# Editing a nanobody against an ABC transporter ATPase

The target was an ABC transporter ATPase from Saprospiraceae, possibly a single domain of it.

Target sequence: MRNLLAFPDESRVWIYQADRPFEDGDIPKINADIESFCTQWTSHNHELKAIGGVMHDLFVVLVVDETNSSASGCSIDKSVSFVKSLELKYGRKLLERNNVAWLDQDEQLQITPLACLKAVVESGRVKMDTRVFDNLVTTRKDYISRWTVPLGESWMKRFVK

Starting nanobody, numbered sequentially along the chain: QVQLQESGGGLVEAGGSLRLSCLGSGLRSGFYEMGWFRQAPGKEREFVASIEWKGSGTNYADSVKGRFTISRDNAKNTVYLQMSSLKPEDTAVYYCAGFFPYLGVVWGQGTQVTVSS

Predicted starting complex, target first:
Amino acid sequence: MRNLLAFPDESRVWIYQADRPFEDGDIPKINADIESFCTQWTSHNHELKAIGGVMHDLFVVLVVDETNSSASGCSIDKSVSFVKSLELKYGRKLLERNNVAWLDQDEQLQITPLACLKAVVESGRVKMDTRVFDNLVTTRKDYISRWTVPLGESWMKRFVK
Amino acid sequence: QVQLQESGGGLVEAGGSLRLSCLGSGLRSGFYEMGWFRQAPGKEREFVASIEWKGSGTNYADSVKGRFTISRDNAKNTVYLQMSSLKPEDTAVYYCAGFFPYLGVVWGQGTQVTVSS
Repeated sequence: MRNLLAFPDESRVWIYQADRPFEDGDIPKINADIESFCTQWTSHNHELKAIGGVMHDLFVVLVVDETNSSASGCSIDKSVSFVKSLELKYGRKLLERNNVAWLDQDEQLQITPLACLKAVVESGRVKMDTRVFDNLVTTRKDYISRWTVPLGESWMKRFVK
Repeated sequence: QVQLQESGGGLVEAGGSLRLSCLGSGLRSGFYEMGWFRQAPGKEREFVASIEWKGSGTNYADSVKGRFTISRDNAKNTVYLQMSSLKPEDTAVYYCAGFFPYLGVVWGQGTQVTVSS
């Protein structure tokens, strides 16, 4: 996933969190499938640029520069169809939002069912300043600055009140 | 832990030059790109330049093309921003950013550049 930093601020971002981490042996294959998809996605429209990759062994991230394209209306349908193909090929659920990913004190990624988030906060394992992954960010600008945010500044805080 | 540390900021007269350095520590394996952003007081952080860690790809914001040059020394884990023909509007805090496979984006603490007229 190269050249992310140079993409326009308004570039569209899709983040798909797997139900569990990908196998290490699969990650190069998934990244190759993502690269192939991005190439085909933009091959008929030179105004489109797309990149993607696996992040944290857990997320499929896609970034599309649609700022100069008149054909942007089909982008989400194509990304969802591709992600469904990854689910089948690699045996993961990528379209469900049942889990919260967060960084512990050692900056190691942890996964907690959303339904259990309140209990994990009450136990002290997660605090209001714990950084959580906000997979609802939609722009490259927000992806590079707000993909992780303190729990207390996130939409997820309502599930612990 | 990957950490980024900027240096080389300071006060410089308009038309002058300055070289920023970004030293990475904990860079053990694969990374995608590194670059520079800047933020003037009361403004949003904006892209300045980036460089791929593999290959020779570079990118520049239009406002700095032809005046700024990004480069790297992989043996020293360091990215440089050579700034020339500096203007007062280049005054900002300059942040190093790195994009890494397992960490996402990592930010440095910033270094102040002030260009006097």

Every structure here, and every verdict on whether an edit helped, hurt or spared binding, came from computation rather than measurement.

## A97G

The first mutant removed the methyl group of the binder's A97, at the base of CDR3, which had only grazed the target's L5. The bottom line on A97G was poorer predicted binding, and the starting design remained the incumbent.

The mutant could not be placed on the target with confidence. So faint a contact hardly explained the loss. Glycine loosens a backbone, and the alanine may have helped steady the foot of the loop.

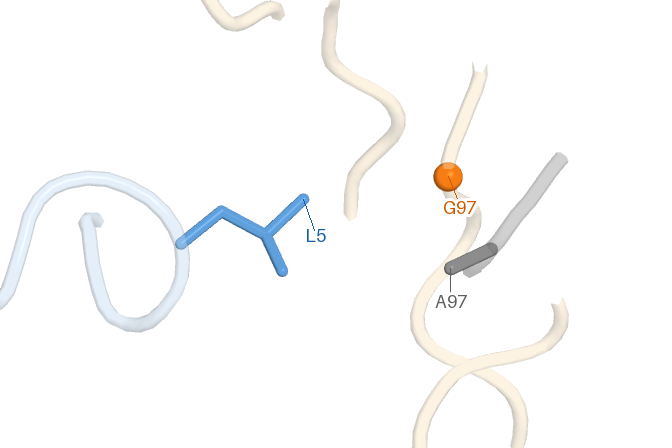
A97G beside the target's L5, with the old side chain in gray, the new one in orange and target residues in blue. In every panel, a dashed line is a polar contact in that particular model; the text counts only contacts that most of the models share.

## P101L

The binder's P101, in CDR3, had no consistent contact with the target. Swapping in leucine was predicted to leave the nanobody a much weaker binder, so the edit was dropped.

No reliable pose emerged, and there was no lost contact to blame. Leucine may have suited this spot in the loop poorly, though one substitution could not show that proline itself was required.

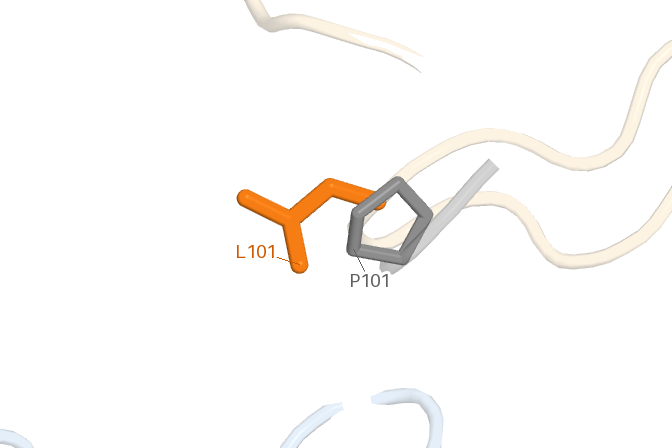
P101L laid onto the earlier design's pose, with no target residue close enough to be drawn.

## G104V

Further along CDR3, the binder's G104 lay just within reach of the target's H56. Introduced into this binder, G104V was a setback for predicted binding and was not kept.

The mutant had no dependable pose. Glycine fits tight spaces and allows backbone angles that a branched residue like valine resists, and either property could have mattered.

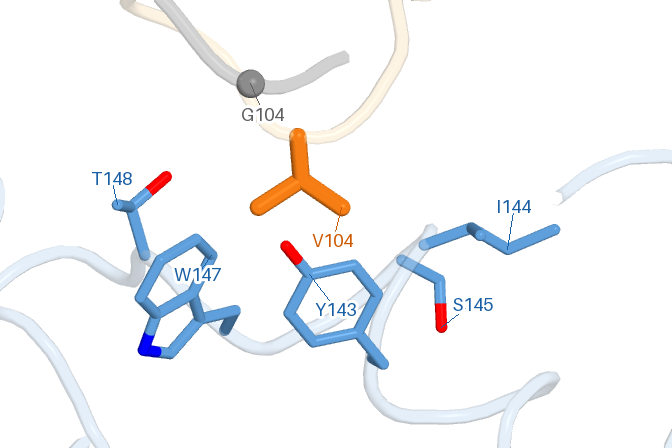
G104V with the target's Y143, I144, S145, W147 and T148.

## S50Q+N59M+Y102I

In the binder's CDR2, S50 brushed the target's L5 and A6, while N59 hydrogen-bonded to the target's N3 and rested against A6. In CDR3, Y102 used its backbone to hydrogen-bond to the target's H56. It seemed that the three edits together left predicted affinity far lower, and the incumbent stayed.

The modelled placement was too uncertain to read. Methionine lacks asparagine's hydrogen-bonding amide, and glutamine needs more room than serine, but no single edit could be held responsible.

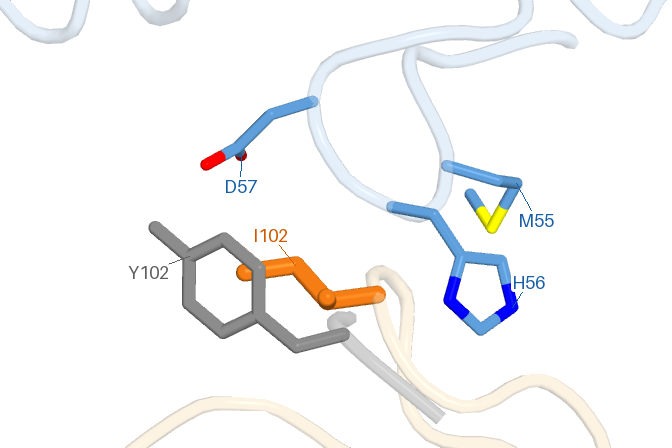
Y102I laid onto the earlier design's pose, with the target's M55, H56 and D57.

## E52Y+N59W+F99M

The binder's E52 and N59, both in CDR2, hydrogen-bonded to the target's N3, with N59 also touching A6. Its F99, in CDR3, sat against the target's M1, L4 and M55. Predicted binding under this combination was severely impaired, and none of the edits was retained.

No trustworthy pose was found. Large aromatic rings may have crowded the polar spot around the target's N3, although their effect could not be separated from that of F99M.

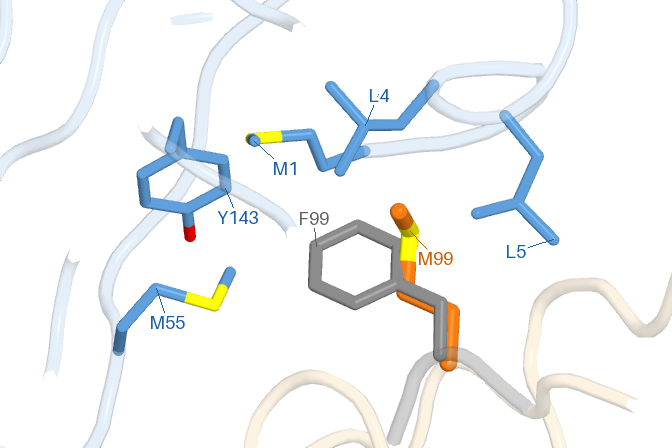
F99M laid onto the earlier design's pose, with the target's M1, L4, L5, M55 and Y143.

## Y32R

The ring of the binder's Y32, in CDR1, leaned on the target's M1. For Y32R, the computed bottom line was poorer binding, which left the starting design in place.

The mutant did not settle into a convincing pose. One possible reason was charge, since the edit put a positive side chain near the target's amino terminus and R2.

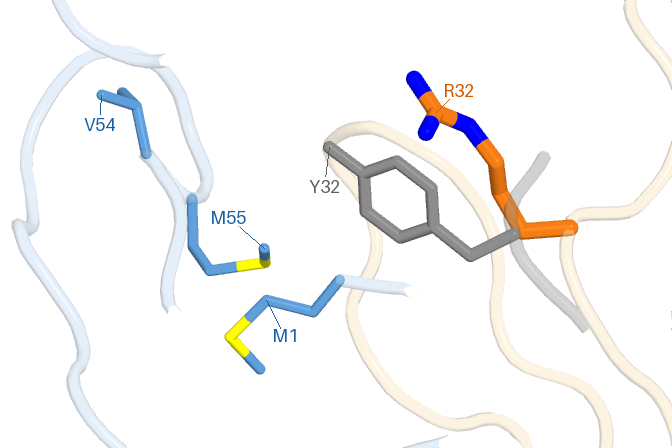
Y32R with the target's M1, V54 and M55.

## F100D+P101Q+L103I

Of these binder CDR3 residues, F100 and P101 had no lasting contact with the target, and L103 only skimmed the target's H56. Swapping in all three edits was predicted to make the nanobody a stronger binder, and this mutant became the incumbent.

The new contacts were faint. The binder's D100 grazed the target's M55, Q101 grazed M55 and H56, and I103 stayed lightly against H56. The binder's E52 even lost its hydrogen bond to the target's N3. These contacts did not explain the gain. A more polar loop may have sat better here, but the credit belonged to the set as a whole.

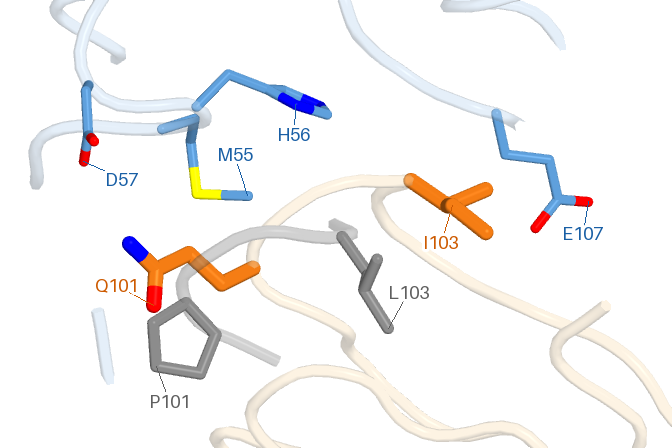
L103I and P101Q with the target's M55, H56, D57 and E107.

## G104E

In the new incumbent, the binder's G104 made glancing contact with the target's M55. Introduced here, G104E was a large setback for predicted binding and was discarded.

There was no credible pose to inspect. An acidic side chain had now fared poorly where a hydrophobic one had, suggesting a problem of space or backbone shape.

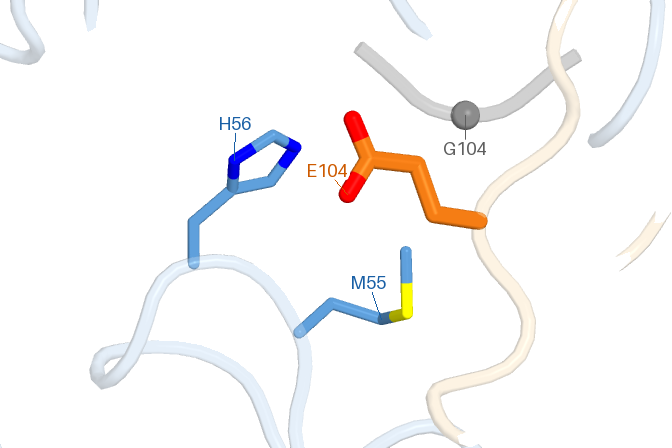
G104E with the target's M55 and H56.

## G35L

The binder's G35, at the end of CDR1, was in marginal contact with the target's L5. It appeared that G35L left predicted affinity much lower, so the glycine stayed.

The mutant's position on the target was unresolved. The target's L5 already lay against the binder's E33, F37 and F47, and the missing side chain at position 35 probably helped make room for it.

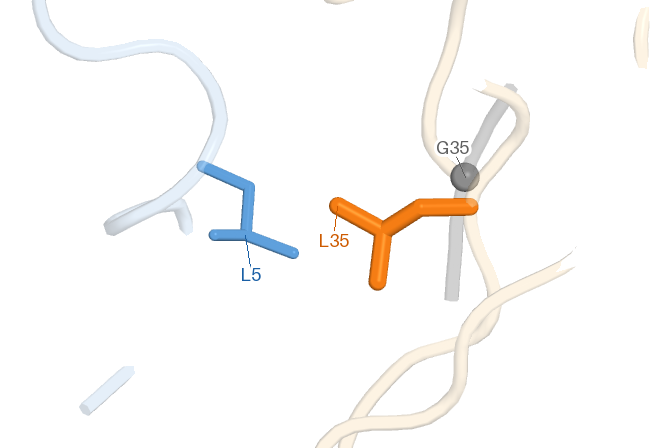
G35L beside the target's L5.

## N59S+F99L+Y102S

This mutant shrank three binder side chains. N59 hydrogen-bonded to the target's N3 and touched A6, F99 lay against the target's M1, L4 and M55, and Y102 both rested on the target's H56 and bonded to it through its backbone. Predicted binding under these edits was roughly preserved, and the incumbent was unchanged.

The binder's S59 only brushed the target's N3 and A6, L99 kept its packing against L4, and S102 kept the backbone hydrogen bond to H56. That bond evidently needed no aromatic ring. The contacts that disappeared may have been dispensable, though the edits could also have offset one another.

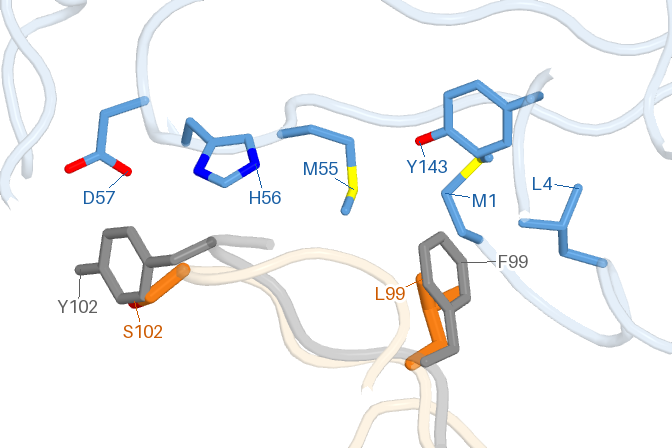
F99L and Y102S with the target's M1, L4, M55, H56, D57 and Y143.

## E52D

By this point, the binder's E52 lay against the target's R2. The bottom line on E52D was predicted binding essentially unaffected, and the edit was not carried forward.

The shorter aspartate kept the charge but made no regular contact with the target. The contact with the target's R2 therefore probably contributed little.

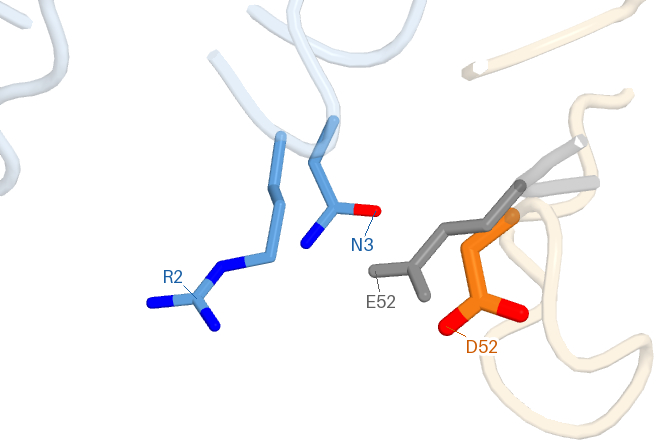
E52D with the target's R2 and N3.

## G104R

The binder's G104, still just touching the target's M55, was next replaced by arginine. Swapping in G104R was expected to leave a far weaker binder, and the incumbent held.

No pose could be trusted. Hydrophobic, negative and positive replacements had all lost ground, which pointed to a need for glycine's small size or flexibility.

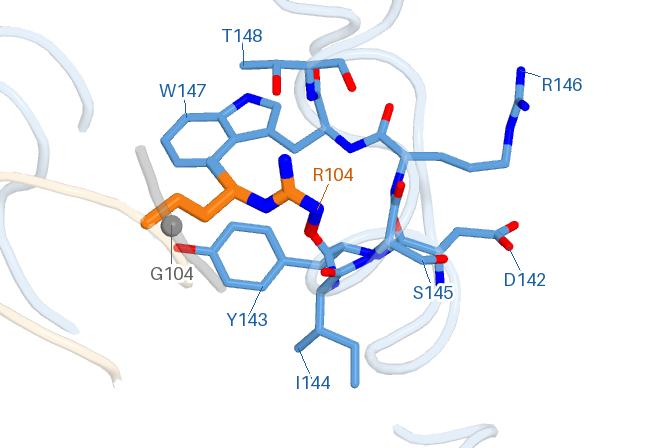
G104R with the target's D142, Y143, I144, S145, R146, W147 and T148.

## Y102R

The binder's Y102 rested its ring on the target's H56 and made a backbone hydrogen bond to it. Introduced into this binder, Y102R was a large improvement for predicted binding, and the mutant took over as incumbent.

R102 kept the backbone bond and formed salt bridges with the target's D24 and D57. The binder's Q101 gained hydrogen bonds to the backbone of the target's M1 and V54, and its Y32 came to rest against the target's R2. Meanwhile, the binder's E33 lost its bond to the backbone of the target's N3. A long, positive side chain probably suited this acidic patch in a way that tyrosine, serine and isoleucine could not, and it may also have helped seat the loop.

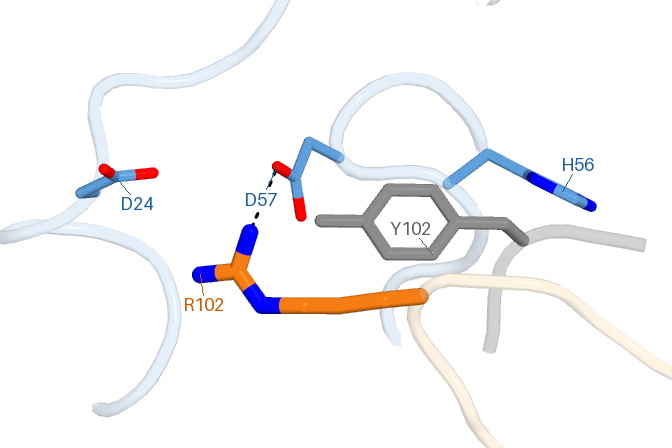
Y102R with the target's D24, H56 and D57.

## E33D

In CDR1, the binder's E33 lay against the target's N3 and L5 and hydrogen-bonded to the backbone of L4 and L5. It seemed that E33D left predicted affinity lower, so the glutamate was retained.

D33 still touched the target's N3 and L5, but bonded to the backbone of N3 instead. The binder's Q101 lost its bonds to the target's M1 and V54, and its Y32 left the target's R2. New contacts from the binder's R102 and I103 to the target's H56 apparently did not compensate. The charge was unchanged, so reach was the likely issue: aspartate is one methylene shorter.

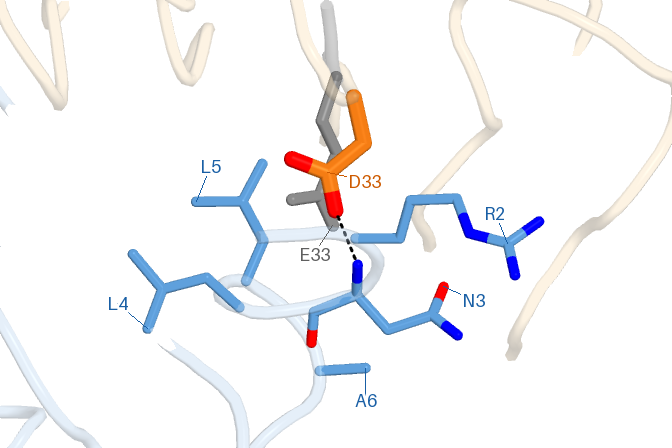
E33D with the target's R2, N3, L4, L5 and A6.

## Y32Q

In the incumbent, the binder's Y32 sat against the target's R2. Predicted binding under Y32Q was improved, and this mutant became the incumbent.

Q32 did no more than graze the target's M1, so direct contacts did not account for the gain. Taken with the earlier arginine result, it suggested that this position preferred a slimmer, uncharged polar residue.

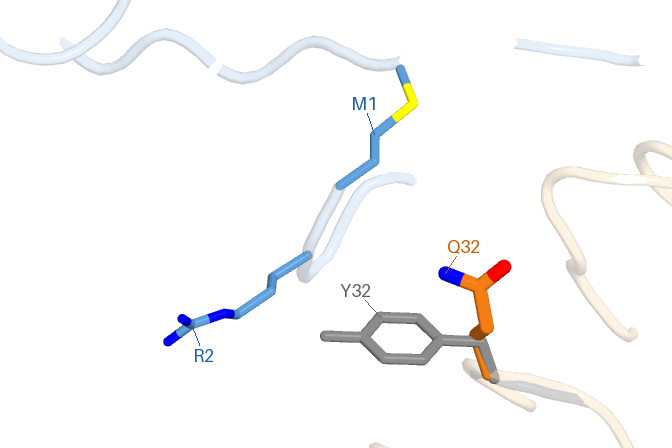
Y32Q with the target's M1 and R2.

## F99Y+R102T+G104E

In the binder's CDR3, F99 nestled against the target's M1, L4 and M55, R102 made its backbone hydrogen bond to the target's H56, and G104 brushed M55 and H56. The bottom line on this trio was much poorer predicted binding, and it was set aside.

The pose shifted. The binder's Y99 hydrogen-bonded to the backbone of the target's L4 and lay against L4 and L5, while T102 and E104 both pressed on the target's M55. The binder's Q101 lost its hydrogen bonds to the target's N31 and V54, along with its packing on M55. G104E had been harmful alone and the arginine was gone, so F99Y could not be judged separately.

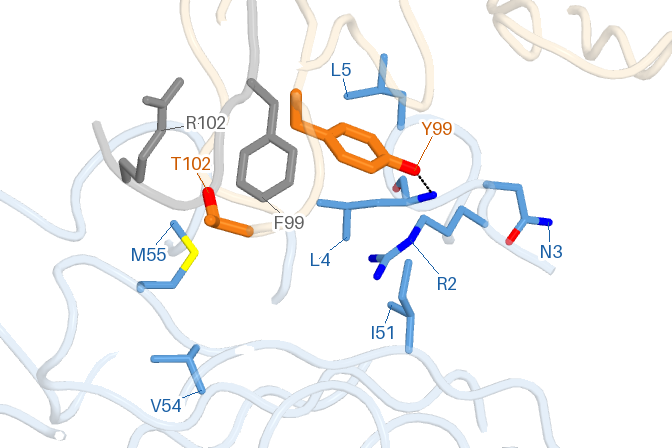
F99Y and R102T with the target's R2, N3, L4, L5, I51, V54 and M55.

## E33R

The binder's E33 still touched the target's N3 and L5 and bonded to the backbone of L4 and L5. Swapping in E33R was predicted to leave a much weaker binder, and the incumbent stood.

No well-defined pose remained. A carboxylate can accept hydrogen bonds from backbone NH groups, whereas arginine's side chain is a donor and is bulkier. With the aspartate result, this suggested that both chemistry and length mattered.

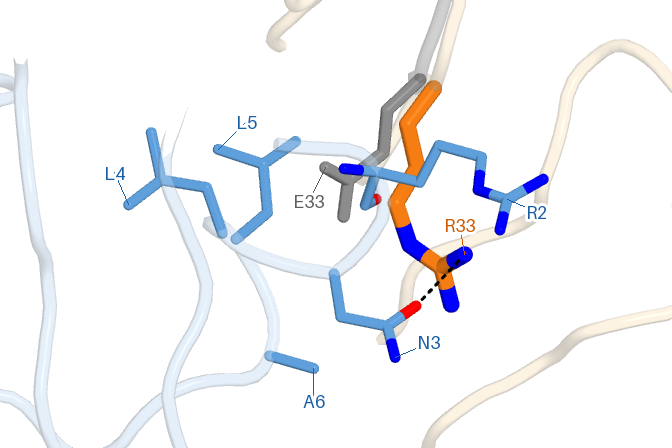
E33R with the target's R2, N3, L4, L5 and A6.

## What the target wanted from a binder

The best design carried Y32Q+F100D+P101Q+Y102R+L103I. It was predicted to bind far better than the starting nanobody, with a confidently modelled interface.

Final sequence: QVQLQESGGGLVEAGGSLRLSCLGSGLRSGFQEMGWFRQAPGKEREFVASIEWKGSGTNYADSVKGRFTISRDNAKNTVYLQMSSLKPEDTAVYYCAGFDQRIGVVWGQGTQVTVSS

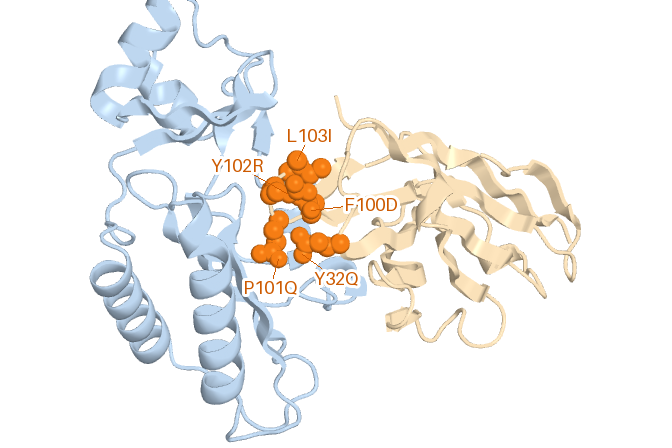
The whole final complex, with the target in pale blue, the binder in pale orange and side chains that differ from the start as orange spheres.

At the target's amino-terminal segment, the predictions favored glutamate at binder position 33, long enough to bond to the backbone of L4 and L5. Hydrophobic binder residues surrounded this segment, with F37 and F47 against the target's L5 and F99 against M1, L4 and M55. The binder's N59 bonded to the target's N3. Leucine at 99 and serine at 59 were tolerated in one combination.

Along the target's V54 to D57, the predictions favored a polar CDR3. The binder's Q101 hydrogen-bonded to the target's N31 and to the backbone of M1, V54 and H56. Arginine was preferred at binder position 102, although only its backbone bond to the target's H56 persisted in the final model, leaving the salt bridges less certain.

On the target's helix around K141 and I144, the binder's E44 formed a salt bridge with K141, while its F37, V105 and W107 enclosed I144, with W107 also bonding to that residue's backbone. These positions were never edited, so their importance was inferred from the modelled structure alone.

Elsewhere in the binder, the predictions favored glutamine at 32, alanine at 97 and glycine at 35 and 104. They argued against adding bulk at those glycines, placing arginine at 32 or 33, shortening E33, or putting leucine at 101.